Side-chain choices for a minibinder against a Planctomycetia protein

The target is a carboxypeptidase regulatory-like domain-containing protein from Planctomycetia. Its binding site is a largely nonpolar face of beta strands, bordered by loops and a short helical segment.

Target sequence: MLKRYYTLALFILVLSILGCTPSDQPQAYPTSGVVLFQGEPMKGGGAISFVPSSSLQGKAAGGEIRKDGTFVMSTYADGDGSIAGKFRVMIVQSVSQEPEMITPDGGGEPIMASGPIETVAKSDRIPFIYADPVKSPITVEITTQGPNDLKIDLKRM

Starting minibinder, 63 residues: MYYKNSKIMKKLIKKNKKKVKKAKKKLKKEPVKLRFYDKKTNIVYILVFTKSGIYLIPYPKSQ

Folding the sequences together gives this model.
Amino acid sequence: MLKRYYTLALFILVLSILGCTPSDQPQAYPTSGVVLFQGEPMKGGGAISFVPSSSLQGKAAGGEIRKDGTFVMSTYADGDGSIAGKFRVMIVQSVSQEPEMITPDGGGEPIMASGPIETVAKSDRIPFIYADPVKSPITVEITTQGPNDLKIDLKRM
Amino acid sequence: MYYKNSKIMKKLIKKNKKKVKKAKKKLKKEPVKLRFYDKKTNIVYILVFTKSGIYLIPYPKSQ
């Protein structure tokens, strides 16, 4: 009899803890754009990330940069965008096509994608500083007012 | 989390020690990236080697 009351009280306490930890994820806002280098679409494609100023203060966004320089940001789901705020932008150019590695759940061997190897000419390669999340000079502000349609123009340094 | 010392980043580094060693050696000339795809979760992980450290960029695979 008394043990049942402890079990019910523990269950109520657990529910209170769950209710007191709001799962209030910041809303993602649609965010896309184009990466340019010297005014022309960046060659080779790559990856882009929005780096929050503190890991405690924000959720980063990431995305693929297509070969035409366009990108769509994702935070929680494909194409949902980025949370609002100010971010440093990390841009990593794919200067040579490397095999895609697929790591299956349960620890299977990575699977290598096949295809022609393409290289970006040296004159089309972006400065290394843009790939450094500490030193990149690019910042963006993502607003709740949308649209967040970005034009990120990288310069030869 | 996904920038430095994340649980996933440590796992990827541990499973791919030879590729990571090669990437660190190449870093002197250009940033190096390795792309990993987790089919179960549909998440792409880009492991980026820079002079300031090793970073991870996760995003869902498009389409």
């Amino acid at each position: 009899m008394l043990k049942r009351y402890y079990t019910l009280a523990l269950f109520i306490l657990v529910l209170s803890i769950l209710g007191c930890t709001p799962s209030d994820q910041p809303q993602a806002y649609p965010t896309s754009g184009v990466v340019l280098f010297q005014g022309e679409p960046m060659k080779g494609g790559g990856a882009i990330s929005f780096v929050p100023s503190s890991s405690l203060q924000g959720k980063a966004a990431g995305g693929e940069i297509r070969k035409d320089g366009t990108f769509v940001m994702s935070t929680y789901a494909d194409g949902d965008g980025s949370i609002a705020g100010k971010f440093r932008v990390m841009i990593v150019q794919s200067v040579s096509q490397e095999p895609e590695m697929i790591t299956p759940d349960g620890g299977g061997e990575p699977i290598m994608a096949s295809g022609p190897i393409e290289t970006v000419a040296k004159s089309d390669r972006i400065p290394f500083i843009y790939a450094d999340p500490v030193k990149s000079p690019i910042t963006v502000e993502i607003t709740t007012q949308g649209p967040n349609d970005l034009k990120i123009d990288l310069k030869r340094m | 989390m996904y920038y430095k010392n994340s649980k996933i980043m440590k796992k990827l580094i541990k499973k791919n020690k030879k590729k990571v060693k090669k990437a660190k050696k190449k870093l002197k000339k250009e940033p190096v990236k390795l792309r990993f795809y987790d089919k179960k979760t549909n998440i792409v992980y880009i492991l980026v080697f820079t002079k300031s450290g090793i970073y991870l960029i996760p995003y869902p695979k498009s389409q």

All structures and outcomes here are computed predictions, not experimental measurements.

The starting binder lays its own strands across this face. Its V48, Y55 and I57 gather around target M90, its K33 rests on target V92, and its Y59 covers target G62, G63 and E64. Farther out, binder E30 forms a salt bridge with target R125, while binder R35 and K61 pair with target E100. Each round edits the baseline, meaning the best binder so far, and is judged against it.

1. P58->M/K61->F is predicted to be harmless, with no gain, so the baseline stays. Binder position 58 only grazes target G62 as either proline or methionine. Phenylalanine at 61 gives up the salt bridge to target E100 for a faint contact with D78. That bridge appears dispensable, as ion pairs exposed to water often are.

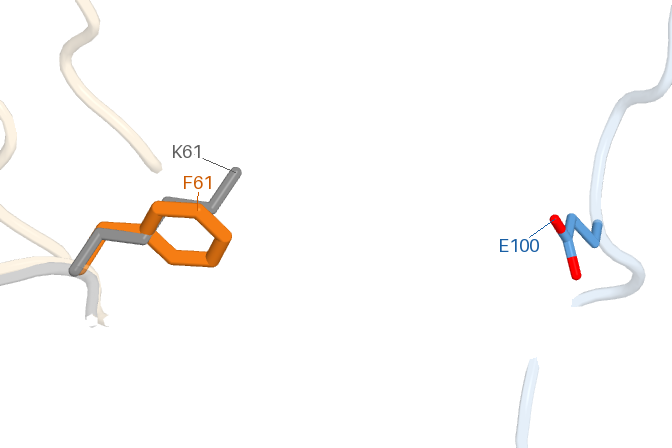
K61->F beside target E100, with the old side chain in gray, the new one in orange and target residues in blue. The close-ups each come from a single predicted structure, whose polar contacts are dashed; the text counts only contacts that most of the models share.

2. S52->G/Y55->H comes out far behind in the prediction. In the baseline, binder S52 hydrogen-bonds to target D132, and binder Y55 lies against target M90 and P133. The variant cannot be placed reliably, so its contacts are unknown. Glycine removes the bonding hydroxyl and histidine offers a smaller, more polar ring; either could explain the loss.

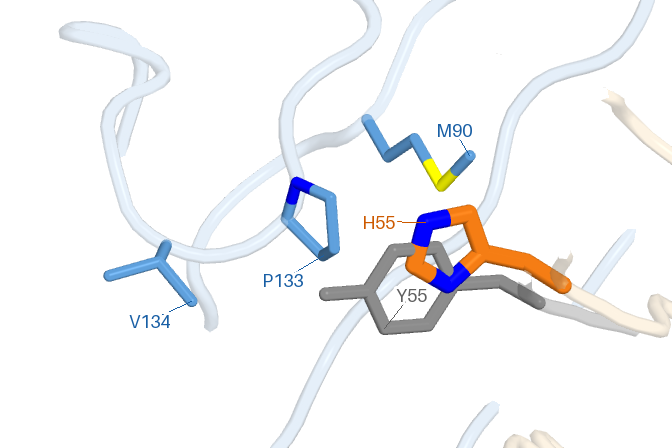
Y55->H with target M90, P133 and V134.

3. For E30->Q/I57->L, the predicted effect is negative, and no dependable binding arrangement emerges. Glutamine lacks the charge that pairs binder E30 with target R125. Leucine is as nonpolar as isoleucine but branches differently, which may spoil the fit against target S49 and M90. The two effects cannot be separated here.

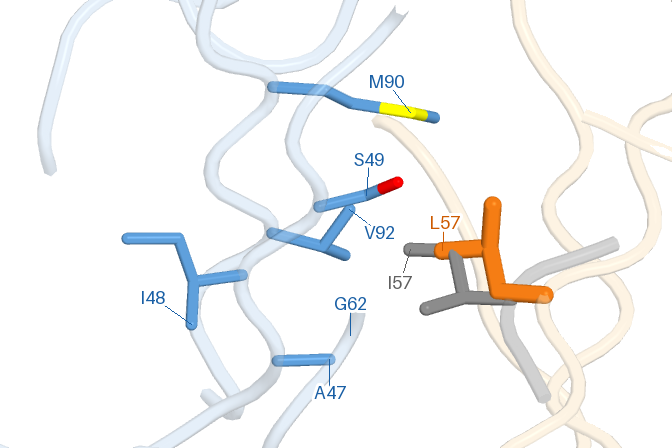
I57->L among target A47, S49, M90 and V92.

4. M1->H/Y2->V comes out level with the baseline in the prediction. Binder position 1 has no lasting contact before or after. Binder Y2 rests on target A60 and hydrogen-bonds to its backbone, whereas valine only brushes target S49 and A60. The tyrosine's contacts therefore seem to contribute little.

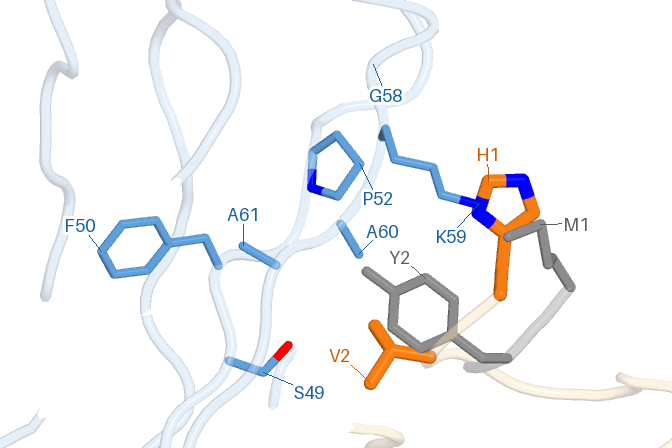
M1->H/Y2->V near target S49, K59 and A60.

5. Y2->H/K29->Y has a neutral predicted effect. Histidine keeps only a light touch on target A60, again suggesting that the hydrogen bond from binder Y2 is optional. At position 29, in the binder's second helix, tyrosine skims target F128 just as lysine does. Placing one aromatic ring near another does not ensure that they pack.

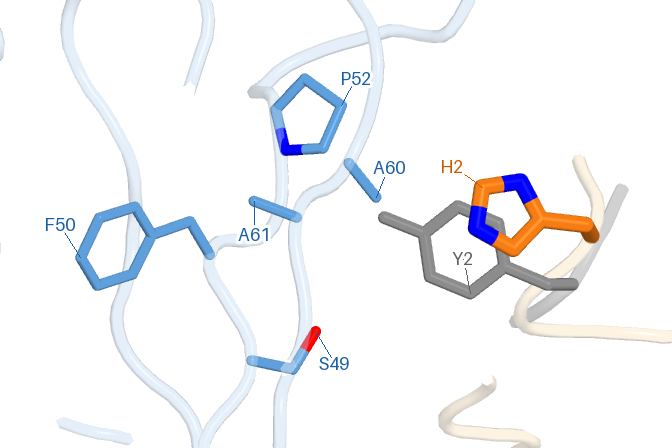
Y2->H near target S49, A60 and A61.

6. R35->Q/K39->R is predicted to be harmless but no improvement. Glutamine loses the salt bridge to target E100 and hardly reaches M101. Meanwhile, binder R39 gains a bridge to target D105, and binder F36 settles against target P110. These changes may offset each other, or each may simply be worth little.

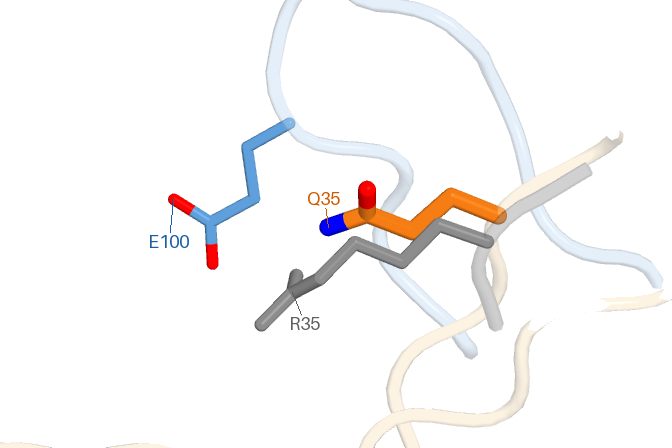
R35->Q beside target E100.

7. M1->I/Y59->N is predicted to be very harmful, leaving the binder without a trustworthy placement. Binder M1 has no stable contact, so suspicion falls on Y59, which covers target G62, G63 and E64. Glycines leave the backbone exposed as a flat surface that suits a broad ring, and a short, polar asparagine would probably cover it poorly.

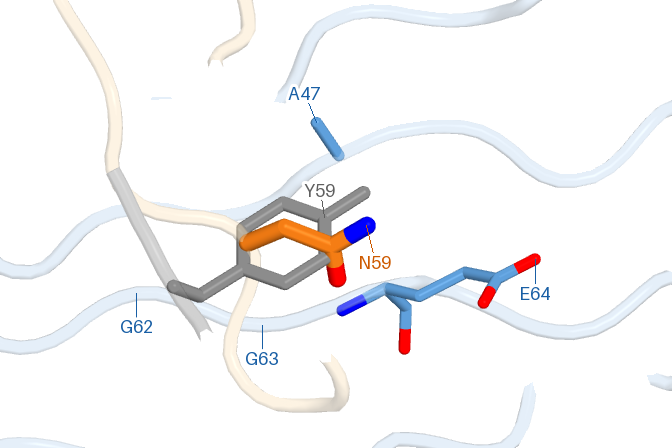
Y59->N, with the variant laid onto the baseline's pose, beside target A47, G62, G63 and E64.

8. K33->F/Y55->F comes out ahead in the prediction, and both edits enter the baseline. Binder F33 loses lysine's hydrogen bond to target S94 but lies along V92, Q93 and S94. Binder F55 keeps the contacts with target M90 and P133 without carrying a hydroxyl. The binder also shifts: its T50 meets target D132, and its I57 and Y59 replace I46 against target A47. Both edits plausibly suit the nonpolar surface, though neither can take the credit alone.

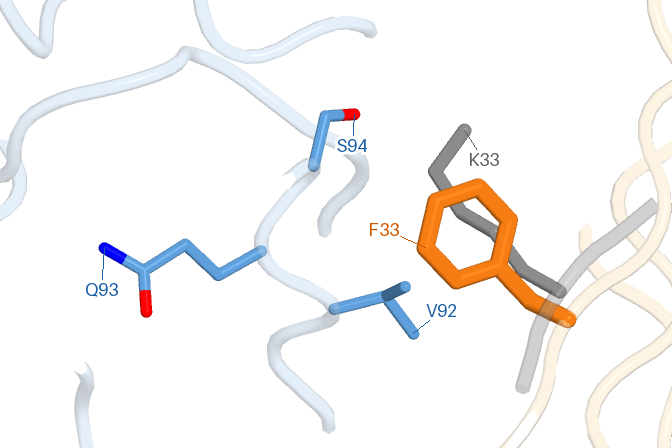
K33->F with target V92, Q93 and S94.

9. The predicted effect of I57->F/Y59->L is strongly negative. In the baseline, binder I57 fits against target A47, S49 and M90, with binder Y59 over target A47, G63 and E64. The variant's position is too uncertain to read contacts from. Phenylalanine may crowd the first spot while leucine fails to cover the second, suggesting that shape matters as well as hydrophobicity.

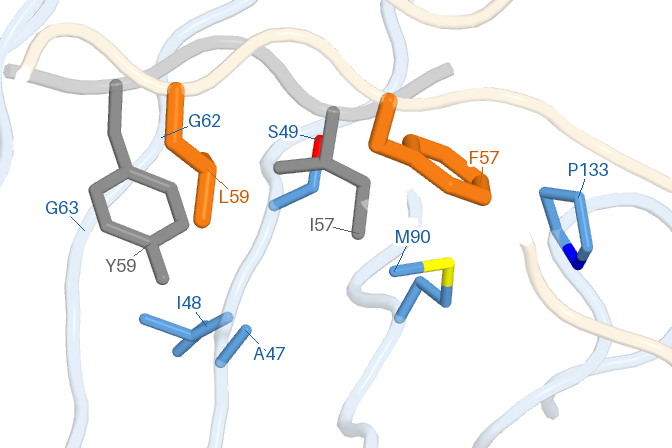
I57->F/Y59->L among target A47, S49, G62, G63 and M90.

10. F33->I/F55->Y falls behind in the prediction. The binder shifts, and its I33 reaches target V92 but no longer Q93 or S94. Binder Y55 still meets target M90 and P133. The cost could come from reduced coverage at 33, from returning a hydroxyl to nonpolar surroundings at 55, or from both.

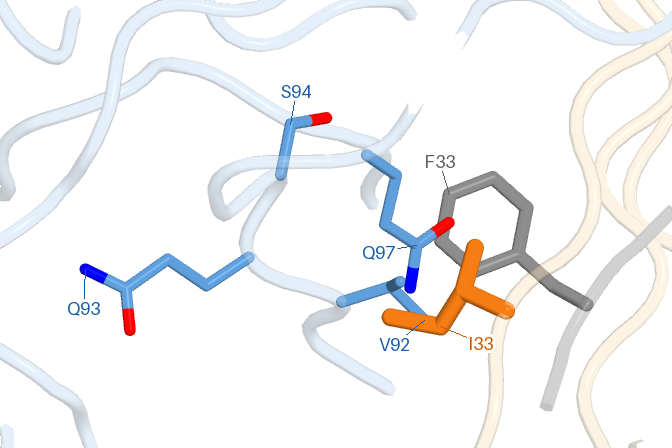
F33->I beside target V92, Q93 and S94.

11. K26->Q/F33->M is predicted to be harmless, and the baseline is unchanged. Binder position 26 makes no consistent contact either way. Methionine at 33 retains target V92 and S94, while a shift brings binder I46 onto target A47 in place of binder I57 and Y59. A long, flexible nonpolar side chain can apparently stand in for the ring.

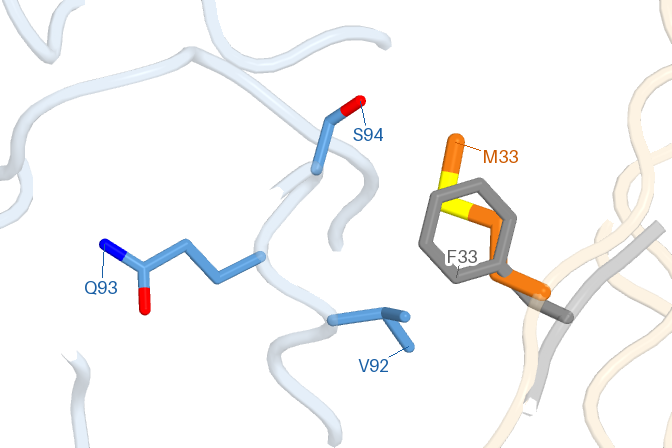
F33->M beside target V92, Q93 and S94.

12. P60->R/S62->E is predicted to be harmful. Binder P60 sits against target S74 and D78; arginine instead contacts A77 and D78 and hydrogen-bonds to the backbone of target Y76. At 62, glutamate gains a salt bridge to target R66 but replaces serine's hydrogen bond to target E64 with a close approach of like charges. Binder F55 also loses target M90, and binder I57 loses target A47. Repulsion and lost packing may outweigh the new polar contacts.

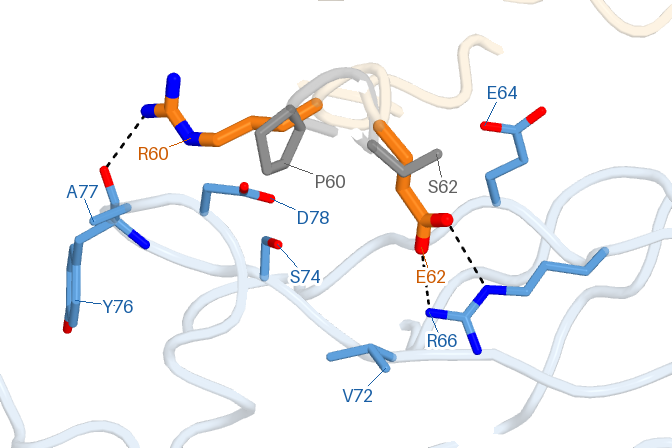
P60->R/S62->E with target E64, R66, S74, Y76 and D78.

13. With E30->P/F55->L, the design comes out far behind in the prediction and has no reliable docking position. In the baseline, binder E30 leans on target F128, and binder F55 on target M90 and P133. Proline may distort the loop at 30, and leucine may be too small to replace the ring at 55.

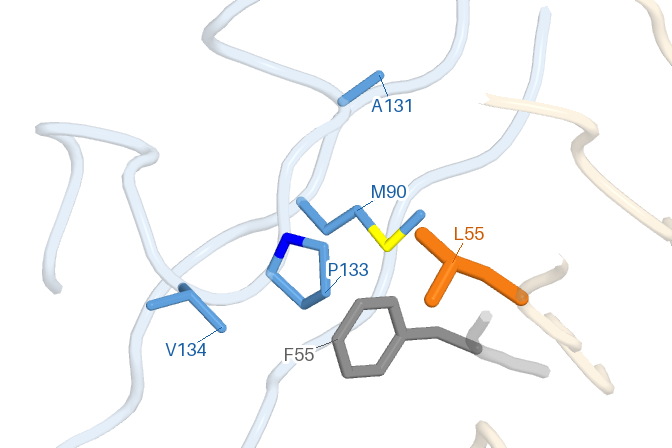
F55->L near target M90, A131, P133 and V134.

14. Y2->F/I57->H has a large negative predicted effect. The binder shifts, and its position 2 goes from skimming target A60 to lying against V51, M90 and P133. Histidine at 57 hydrogen-bonds to target S49 but gives up A47 and M90, and binder F55, Y59 and P60 also lose packing. New salt bridges to target R125 and E64 do not rescue the design. A polar ring at the center probably costs more than these additions return.

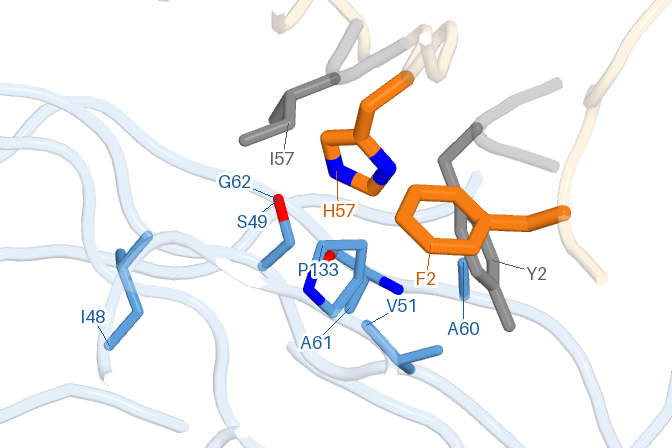
Y2->F/I57->H among target S49, V51, A60 and P133.

15. E30->L/I57->Y comes out about even in the prediction and is not carried forward. The binder adopts a different pose. Its position 30 moves from target F128 to G62, S74 and T75, while its position 57 leaves target A47, S49 and M90 for V92, Q93, F128 and A131. The tie is therefore no evidence that tyrosine fits where isoleucine sits.

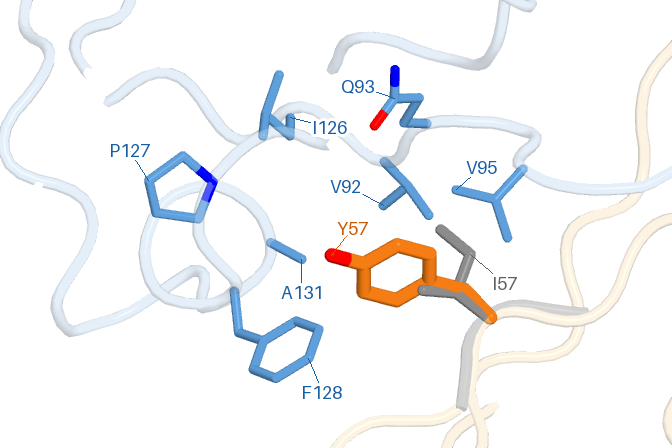
I57->Y, with the old binder laid onto the new pose, near target V92, Q93, F128 and A131.

16. For F33->N/F55->Y, the predicted effect is negative. Asparagine keeps only target V92 from the ring's contacts, and a shift takes binder I57 and Y59 off target A47. Binder Y55 retains target M90 and P133. As in round 10, a smaller residue at 33 arrives together with a hydroxyl at 55, so the cause remains ambiguous.

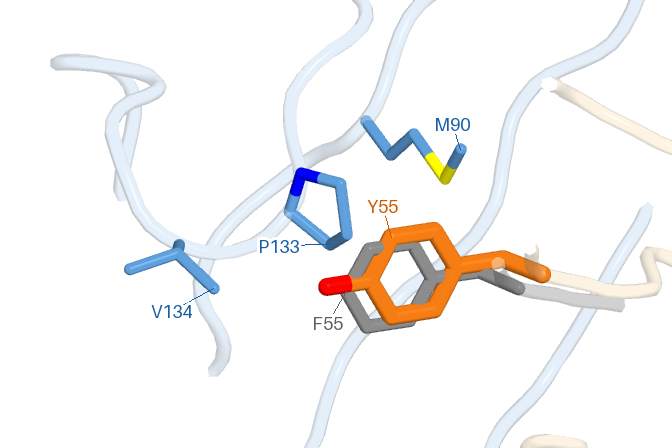
F55->Y with target M90, P133 and V134.

17. T50->I/P58->E is predicted to be helpful, and both edits join the baseline. Threonine at 50 touches target D132, while isoleucine also reaches A131. As the binder shifts, its F33 trades target Q93 for A131, and its V48 leaves target V92. Binder position 58 still only grazes target G62. Better nonpolar coverage of target A131 is the likelier explanation, although a contribution from binder E58 cannot be excluded.

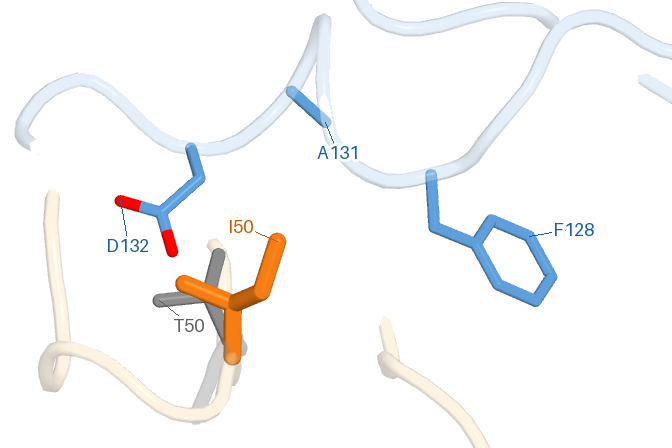
T50->I beside target F128, A131 and D132.

18. F33->Y/I50->T comes out behind in the prediction. Tyrosine keeps target V92, threonine hydrogen-bonds to target D132, and binder V48 regains target V92. Both edited positions, however, lose target A131. This supports the inference that covering that small nonpolar side chain is worth more than an added hydrogen bond.

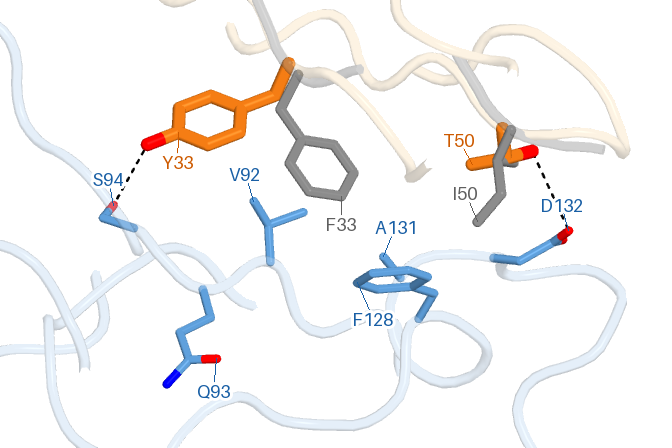
F33->Y/I50->T with target V92, F128, A131 and D132.

19. I50->T/F55->Y is predicted to be harmful. Threonine again keeps target D132 and loses A131. Tyrosine touches target M90 as well as P133, whereas the baseline's F55 now rests only on P133, yet that extra contact does not save the variant. Lost nonpolar packing at 50 and the cost of partly burying a hydroxyl at 55 are both plausible causes.

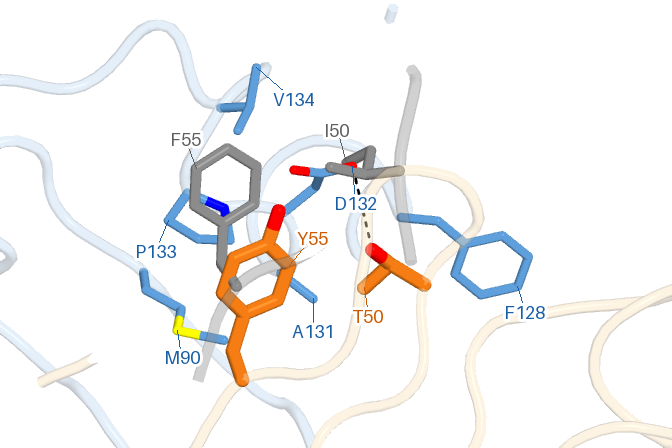
I50->T/F55->Y among target M90, A131, D132 and P133.

The best design is the baseline from round 17. It carries K33->F/T50->I/Y55->F/P58->E and comes out far ahead of the start in the prediction, with a confidently modelled interface.

Final sequence: MYYKNSKIMKKLIKKNKKKVKKAKKKLKKEPVFLRFYDKKTNIVYILVFIKSGIFLIEYPKSQ

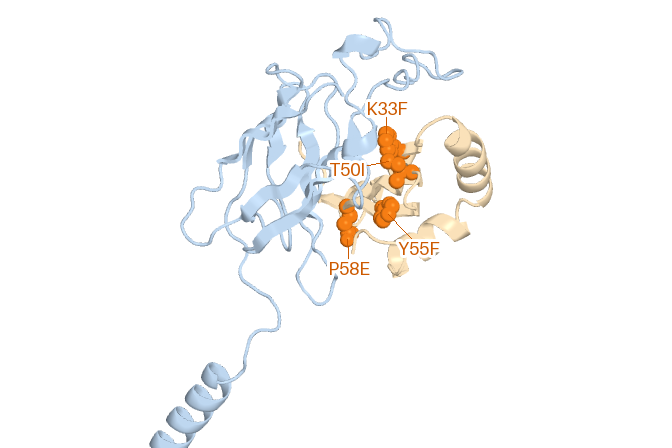
The whole final complex, with the target in pale blue, the binder in pale orange and the side chains that differ from the start as orange spheres.

The predictions favor a binder whose strands present closely fitting nonpolar side chains. At the center, they favor isoleucine at 57 against target A47, S49 and M90, and a broad ring such as tyrosine at 59 over target G62 and G63. Alongside, the preferred residues are phenylalanine at 55 on target P133, isoleucine at 50 on target A131, and phenylalanine at 33 on target V92 and A131, with methionine a possible substitute at 33. Because the edits come in pairs, these individual preferences are inferences.

Around that core, the best model keeps binder V48 on target M90, binder P60 on target S74 and D78, and small hydrogen-bonding serines at 52 and 62 facing target D132 and E64. The starting contacts at binder position 2 and the salt bridges to target E100, removed one at a time, appear expendable. The predictions argue against shrinking the rings at 55 and 59, reshaping 57 within this pose, adding polarity at 33, 50 or 55, and placing a negative charge beside target E64. In these models, extra hydrogen bonds and salt bridges do not make up for lost central packing.